The starting design is a nanobody directed at a Rieske domain-containing protein from Flavobacteriales. All structures and outcomes described here are computed, not measured.

Target sequence: MKFVKFTNLFLLLFLFACEGDNINNNNPFLPNFSFQVTINTSFPLYSPLQFPGNAVIVNEVNAGILGLVVFNSGSGIFAYDLACPNQTLSSCSTMTLQGIEVKCPCDEATYNLFTGLPSDPQLRYPLRRYRVEVAGATIRIFN

Starting nanobody: EVQLVESGGGVVQPGGSLRLSCVASRIIVKLTIMAWYRQTPGNQRDWLATIYPDGGTNYADSVKGRFTVSRDNAKNTVYLQMNSLRPEDTALYYCRDIWYNYWGQGTLVTVSS

Co-folded model of the target and the binder:
């Protein structure tokens, strides 16, 4: 019974792969695990997300590896991990928010929140990006 | 599979000290990122301290200077030394392996006169 539908199961998996799963999580410096966190932009801590160009820090438990930065780009809400993506994680690896960038204290690298890309083109890995669902004032961030 | 077992909790008076232990199985604590959290009833778990593979540490402002995280690699154990304890430190204390996202069951600390 289990292998009778093996061919059909592969076709179903192929269909799921077409839902726009373009987020590349292949980074040997960063662990990859599932999580979910929900924030509400009606609360003062997260209300800046109502306006384009603003970012907030999310430090709730299970919020990614080392916390999240959540950014209103004007075209959507983006969520990134605060873990420095280009070296082994250590005590300097929690990035700090600086306007529309985050900065890694380990190597001083900066990453643009509109793109997730490092300012230094020699750095190999972008910010770790997570999935975002918005429903009114509620934002669900997950991996 | 992976198990994290906290111990060392108990009742202590304000100003006192406790050392919590987190014994790990099926992981090597030196090769992962270990952290301590605490939880009071009705609240989310609060991060307290992290120790990295290279021995570096980070602390929450609420415990910096009072709490020290350390590691004994031979015993595969992570410690939280808690000094100058206050009533607000009363909580259930958890250790966590951040890299694999495993949690212990917690050990209770009560600070009361």
């Amino acid at each position: 019974m289990k292998f009778v539908k093996f061919t059909n199961l592969f076709l179903l998996l192929f269909l799921f792969a077409c839902e726009g799963d373009n987020i590349n999580n292949n980074n040997p410096f960063l662990p990859n695990f599932s999580f979910q966190v929900t924030i509400n932009t009606s609360f003062p801590l997260y209300s800046p997300l109502q306006f384009p160009g603003n970012a907030v820090i999310v430090n709730e438990v299970n919020a990614g590896i080392l916390g999240l930065v959540v950014f209103n780009s004007g075209s959507g809400i983006f969520a990134y991990d605060l873990a420095c993506p280009n070296q082994t994680l250590s005590s300097c690896s929690t990035m700090t928010l600086q306007g529309i960038e985050v900065k890694c204290p380990c190597d001083e690298a900066t990453y643009n929140l509109f793109t997730g890309l490092p300012s230094d083109p020699q750095l190999r890995y972008p910010l770790r990006r997570y999935r975002v669902e918005v429903a009114g004032a509620t934002i669900r961030i997950f991996n | 599979e992976v198990q994290l077992v906290e111990s060392g909790g108990g009742v202590v008076q304000p100003g006192g000290s406790l050392r919590l232990s987190c014994v790990a199985s099926r992981i090597i604590v030196k090769l992962t990122i270990m952290a301590w959290y605490r939880q009071t009833p009705g609240n989310q778990r609060d991060w307290l301290a992290t120790i990295y593979p290279d021995g570096g540490t980070n602390y929450a402002d609420s415990v910096k200077g009072r709490f020290t995280v350390s590691r004994d690699n031979a015993k595969n154990t992570v410690y939280l030394q808690m000094n100058s304890l206050r009533p607000e430190d009363t909580a259930l204390y958890y250790c966590r392996d951040i890299w694999y996202n495993y949690w212990g069951q917690g050990t209770l600390v009560t600070v009361s006169s």

Residues are numbered sequentially along each chain, not by an antibody convention. The nanobody sits on a set of target loops. Its CDR3 lays Trp99 against the target's Phe29, Leu30 and Pro31, places Asn101 beside Phe33, and forms a hydrogen bond from Arg96 to Asn62. The framework also takes part, with Arg45 and Trp103 resting on the target's Val61.

At another loop, Ile33 of CDR1 meets the target's Leu89, and Tyr52 of CDR2 lies along Leu89, Ser90 and Ser91. The binder's Asn58 touches Ser91 and hydrogen bonds to its backbone. Each variant is compared with the parent sequence, meaning the best design up to that point.

## Variant 1: T32Y

The T32Y variant's predicted engagement with the target fades sharply. The binder's Thr32, in CDR1, has no lasting contact with the target, yet with tyrosine there the nanobody has no reliable placement. Lost contacts cannot explain this. One possibility is that the bulky ring disturbs CDR1 and shifts the neighbouring Ile33, which does touch the target.

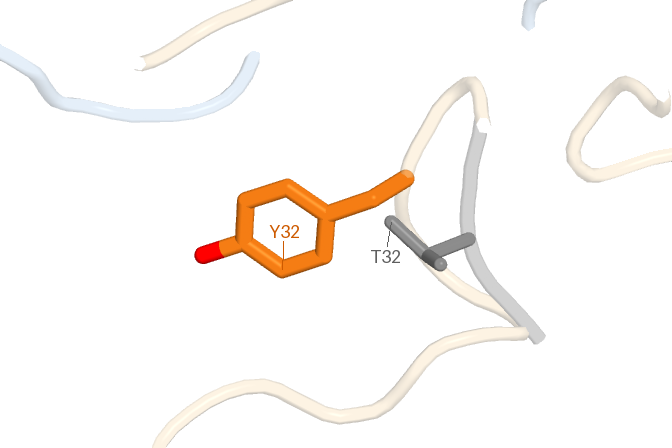
T32Y is shown with the old side chain in gray and the new one in orange; target residues, blue in these close-ups, are too distant to appear here. The close-ups each come from a single predicted structure, whose polar contacts are dashed; the text goes by what most predictions agree on, which may be fewer bonds.

## Variant 2: T32S

Introduce T32S and what you get is essentially no shift in predicted binding. Serine keeps the hydroxyl of threonine, drops its methyl group and likewise makes no steady target contact. Set beside the tyrosine result, this suggests that the position needs to stay small. Elsewhere, the hydrogen bond from the binder's Arg96 to the target's Asn62 disappears at no evident cost. The parent sequence keeps Thr32.

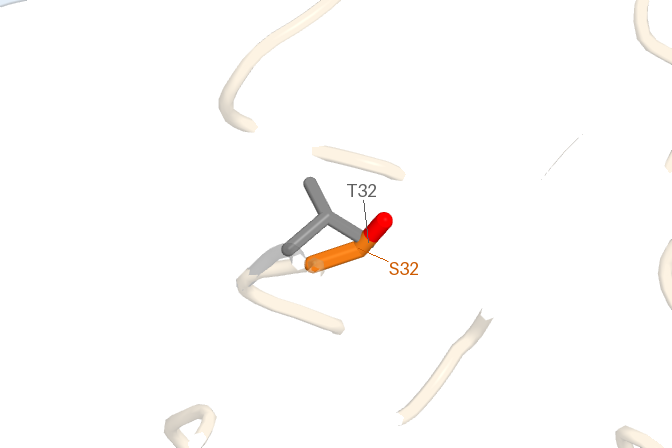
A close-up of T32S, with no target residue near enough to draw.

## Variant 3: W99F

The modelled effect of W99F is reduced engagement relative to the parent sequence. In CDR3, Trp99 spreads its two fused rings over the target's Phe29, Leu30 and Pro31, a nonpolar stretch well suited to a broad, flat partner. Phenylalanine is still aromatic but offers less surface, and the variant has no well-defined pose. Incomplete coverage of this patch is a plausible cause, and tryptophan stays.

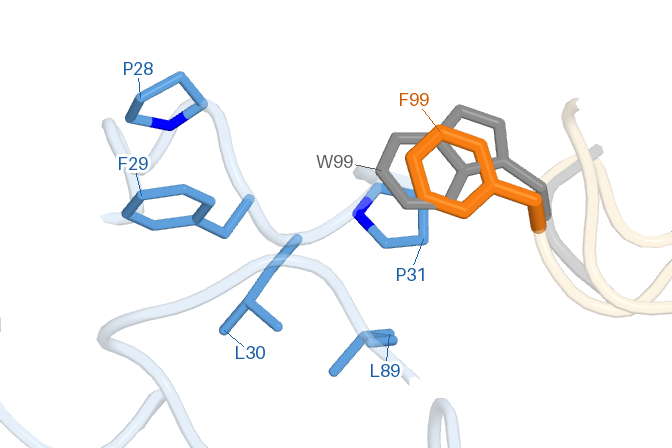
W99F is shown beside target residues Pro28, Phe29, Leu30, Pro31 and Leu89.

## Variant 4: W99N

With W99N, engagement is predicted to fall steeply. Asparagine puts a short, polar amide where the indole of tryptophan covers the target's Phe29 to Pro31, and no dependable binding arrangement emerges. Burying nonpolar surface away from water is a major driver of association, and an amide can presumably do little of that here.

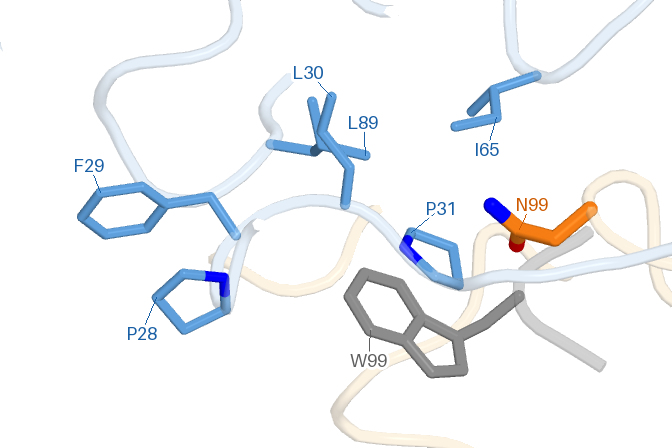
W99N is shown with the target's Pro28 to Pro31, Ile65 and Leu89.

## Variant 5: T57I

Introduce T57I and the predicted result is an improvement in binding. The binder's Thr57, in CDR2, only grazes the target's Ser91, and isoleucine does the same, so the contacts do not explain the gain. Both side chains branch at the beta carbon, but isoleucine is larger and nonpolar and might help settle the segment that carries Asn58.

The hydrogen bond from Arg96 to the target's Asn62 is lost again, which suggests that it is dispensable. T57I is carried forward in the parent sequence.

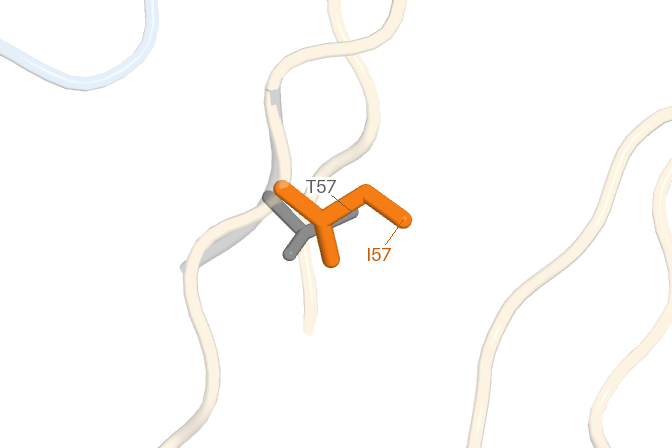
A close-up of T57I, where no target residue lies within drawing range.

## Variant 6: N58E

The computed effect of N58E on target engagement is a large reduction. In the parent sequence, Asn58 of CDR2 nestles against the target's Ser91 and hydrogen bonds to its backbone. With glutamate, the nanobody's position becomes uncertain. Glutamate is one carbon longer, negatively charged and normally unable to donate a hydrogen bond from its side chain. Any of these differences could spoil a close polar fit.

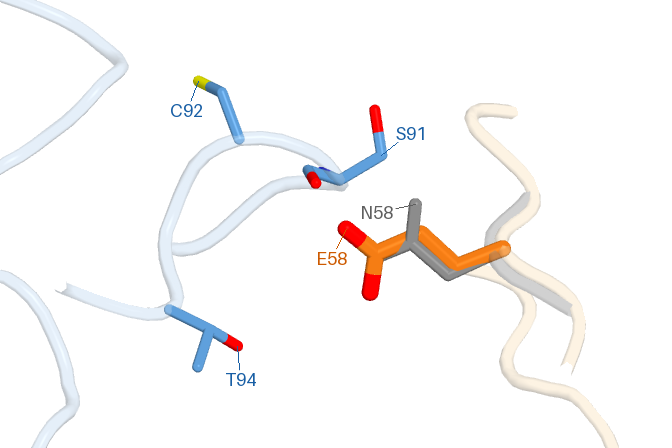
N58E, laid onto the earlier design's pose, is shown with target residues Ser91, Cys92 and Thr94.

## Variant 7: P53A

The P53A variant's engagement with the target is predicted to strengthen. Neither proline nor alanine at this CDR2 position keeps up a contact with the target, so any explanation is indirect. Proline restricts backbone rotation and has no backbone NH. Alanine lifts those constraints, which may let the adjacent Tyr52 sit more comfortably on the target. The parent sequence now carries T57I/P53A.

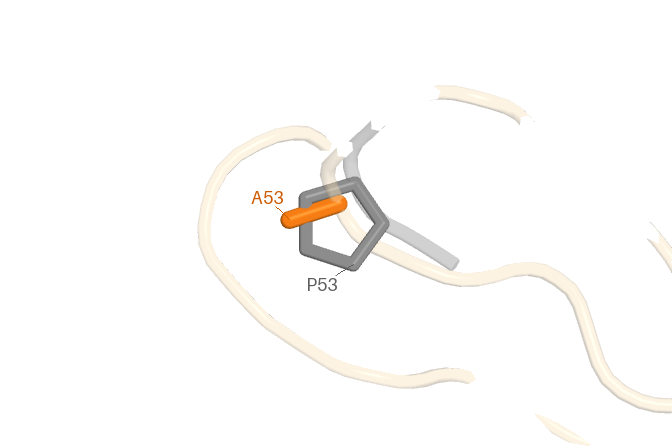
A close-up of P53A, with no target residue close enough to be included.

## Variant 8: N58Y

Put in N58Y and you get a steep decline in predicted binding. The compact amide that meets the target's Ser91 gives way to a large ring, and the complex has no trustworthy pose. Tyrosine can form hydrogen bonds, but its hydroxyl lies much farther from the binder's backbone. Since both glutamate and tyrosine outreach asparagine, the simplest reading is that this spot requires a polar group at just the right distance.

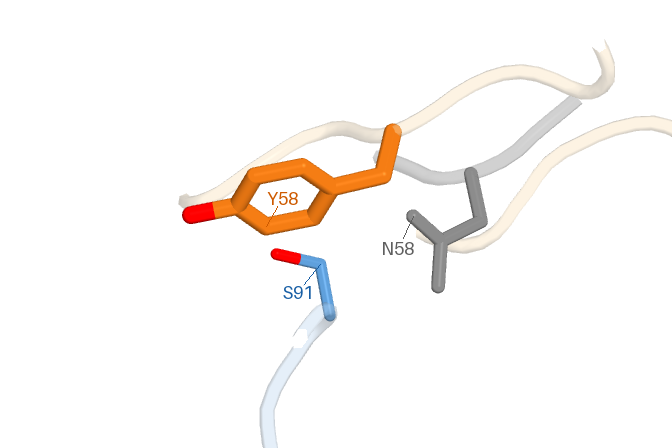
N58Y is shown next to the target's Ser91.

## Variant 9: W99F

In the T57I/P53A background, the modelled effect of W99F is greatly reduced engagement. This time there is a pose to inspect: Phe99 still rests on the target's Pro31, but the contacts that tryptophan makes with Phe29 and Leu30 are gone. That supports the idea that a single ring is too small to span the patch. The replacements in CDR2 do not appear to ease the need for Trp99.

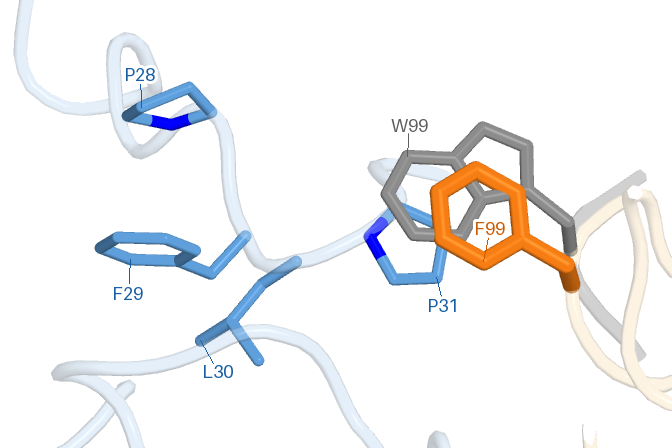
W99F is shown against target residues Pro28, Phe29, Leu30 and Pro31.

## Variant 10: Y52V

The Y52V variant's predicted hold on the target weakens greatly. Tyr52 of CDR2 runs along the target's Leu89, Ser90 and Ser91, where its ring offers nonpolar surface to the leucine and its hydroxyl is compatible with the polar surroundings. With valine, no clear docking position is found. This short, branched side chain probably cannot reach along the same stretch of loop.

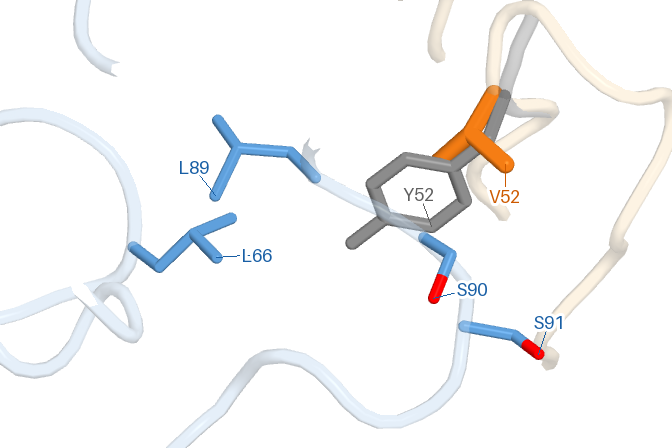
Y52V, superimposed on the earlier design's pose, is shown with the target's Leu66, Leu89, Ser90 and Ser91.

## Variant 11: Y52I

Introduce Y52I and the expected outcome is a large decline in binding. Isoleucine is a carbon larger than valine and would ordinarily be a reasonable partner for the target's Leu89, yet the pose is again unresolved. Hydrophobicity alone seems insufficient. A branched aliphatic group has neither the flat face nor the length that tyrosine presents to Leu89 through Ser91.

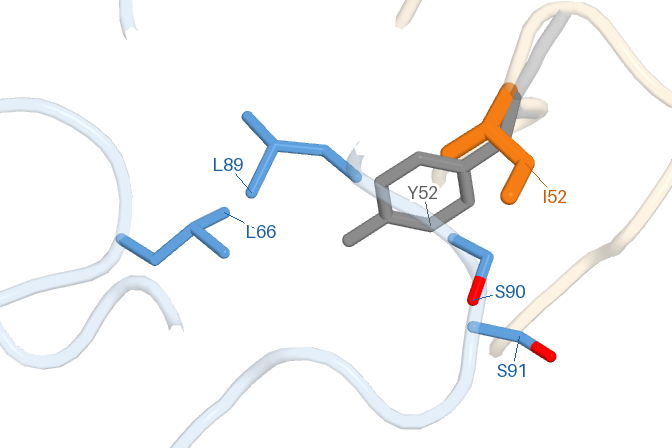
Y52I, placed on the earlier design's pose, is shown with target residues Leu66, Leu89, Ser90 and Ser91.

## Variant 12: W99V

The predicted effect of W99V is far weaker engagement than the parent sequence shows. Valine is nonpolar, like the target's Phe29, Leu30 and Pro31, but it has only a fraction of the surface that Trp99 lays on them, and the binder finds no settled placement. Together with the phenylalanine results, this implies that matching the patch's chemistry is not enough without matching its size.

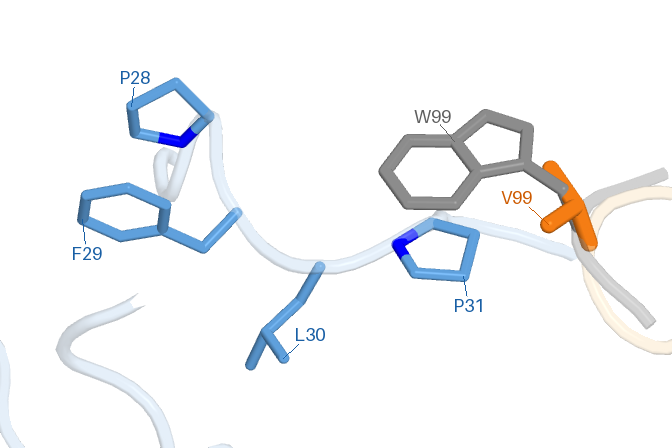
W99V is shown alongside the target's Pro28 to Pro31.

## Variant 13: D54W

With D54W, engagement is expected to drop heavily. The binder's Asp54 sits in CDR2 at the rim of the interface, just brushing the target's Ser90. Tryptophan could in principle add contact there, but the variant yields no convincing pose. The large ring may crowd the target loop, or CDR2 may need aspartate, a residue common in tight turns, to keep its shape. This one replacement cannot distinguish the two.

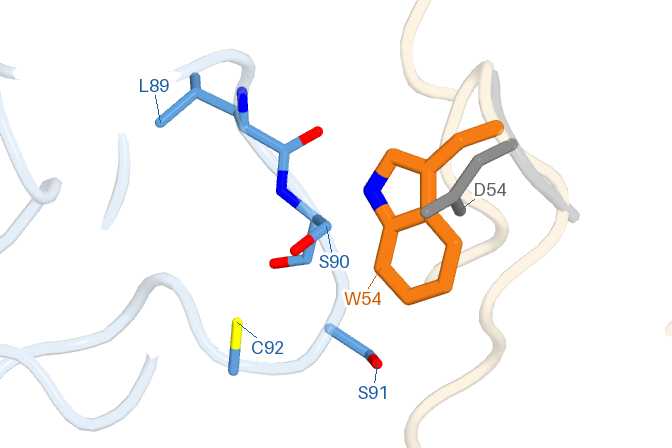
D54W, overlaid on the earlier design's pose, is shown with the target's Leu89, Ser90, Ser91 and Cys92.

## Variant 14: Y52A

Introduce Y52A and predicted binding falls a long way. Alanine trims the side chain to a methyl group, removing the ring that lies on the target's Leu89 to Ser91, and the nanobody's placement is left in doubt. Because alanine adds no bulk that could clash, this is the clearest indication that the tyrosine itself contributes something important.

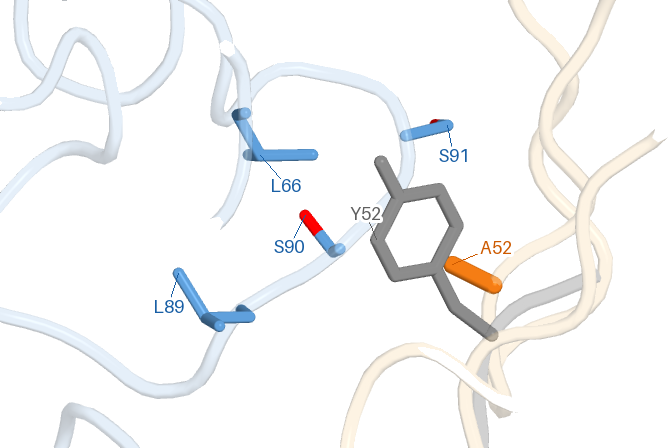
Y52A is shown near target residues Leu66, Leu89, Ser90 and Ser91.

## Variant 15: Y52R

The computed effect of Y52R on target engagement is a severe reduction. Arginine has ample reach and could hydrogen bond to serines, but no reliable pose results. It is flexible and charged, and the target's Leu89, Ser90 and Ser91, which tyrosine contacts, offer no opposite charge. Across the replacements at this position, the common loss is a rigid aromatic ring with its hydroxyl, which is probably what this loop suits.

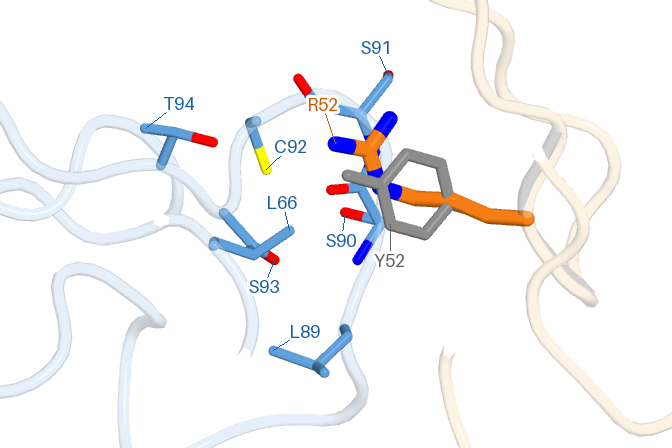
Y52R, set onto the earlier design's pose, is shown with the target's Leu66 and Leu89 to Thr94.

## Variant 16: W99H

The W99H variant's modelled engagement with the target fades markedly. Like phenylalanine, histidine keeps the contact with the target's Pro31 but loses Phe29 and Leu30. Histidine can supply a ring NH, as tryptophan does, so that feature alone does not seem to be enough. Every replacement tried at this position is smaller than tryptophan and fares worse, pointing to the breadth of the indole as its main asset.

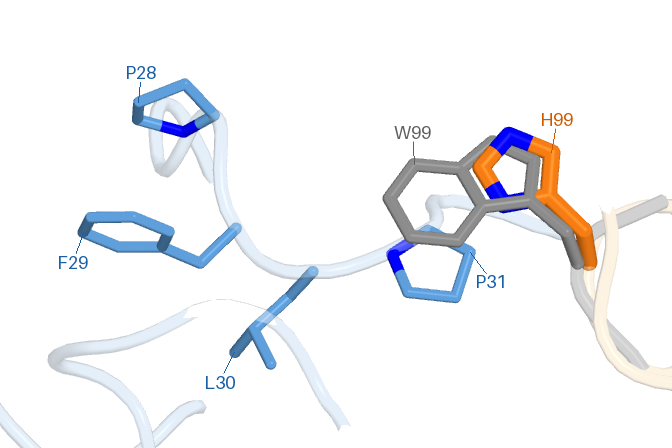
W99H is shown with target residues Pro28, Phe29, Leu30 and Pro31.

## Variant 17: L31D

Introduce L31D and what you get is an improvement in predicted binding. The binder's Leu31, in CDR1, makes no consistent contact with the target, and neither does the aspartate that replaces it. The contacts therefore leave the gain unexplained. If the position faces solvent, a charged side chain may suit it better than a hydrophobic one, or it may favor a helpful CDR1 conformation. The replacement is kept.

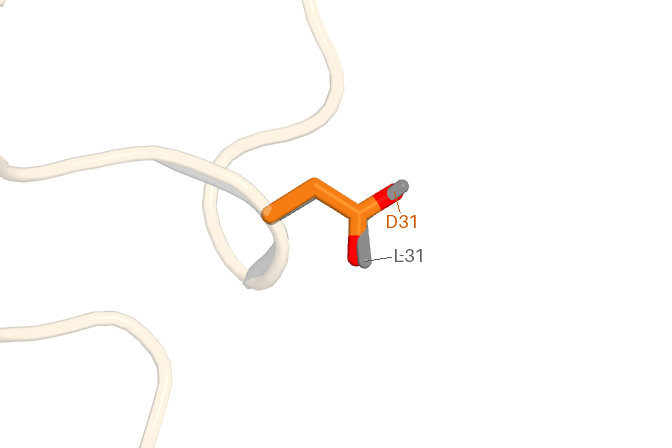
A close-up of L31D, with no target residue near enough to be shown.

## The final design

The best design overall carries L31D/P53A/T57I. It is predicted to bind far better than the starting nanobody, and its modelled interface is well defined.

Final nanobody: EVQLVESGGGVVQPGGSLRLSCVASRIIVKDTIMAWYRQTPGNQRDWLATIYADGGINYADSVKGRFTVSRDNAKNTVYLQMNSLRPEDTALYYCRDIWYNYWGQGTLVTVSS

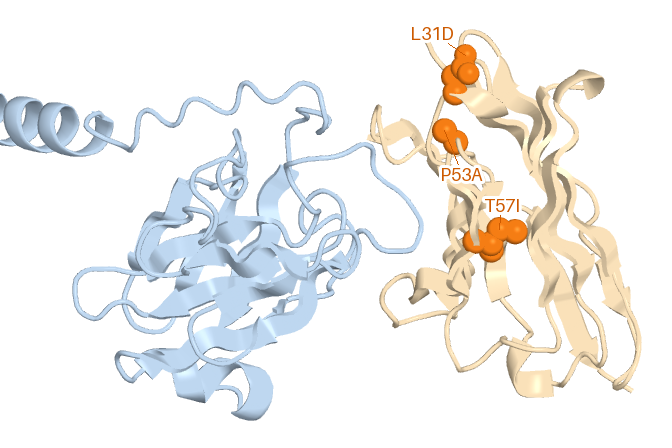
The whole final complex is shown with the target in pale blue, the binder in pale orange and the side chains that differ from the start as orange spheres.

## What this target wants from a binder

The predictions favor a broad aromatic side chain at binder position 99, where only tryptophan among those tried covers the target's Phe29 to Pro31. They favor tyrosine at 52 along Leu89 to Ser91, although other aromatics are untested there, and the short, neutral amide of asparagine at 58 for the backbone of Ser91. The binder's Ile33 on Leu89, Asn101 on Phe33, and Arg45 and Trp103 on Val61 complete the interface, but none is varied, so their individual importance is unknown. The Arg96 hydrogen bond to the target's Asn62 appears unnecessary.

The predictions argue against smaller residues at binder position 99, aliphatic residues or arginine at 52, longer side chains at 58, and bulky rings at 32 or 54. They favor preserving the main contacts while adjusting nearby positions that touch the target little or not at all, here with aspartate at 31, alanine at 53 and isoleucine at 57.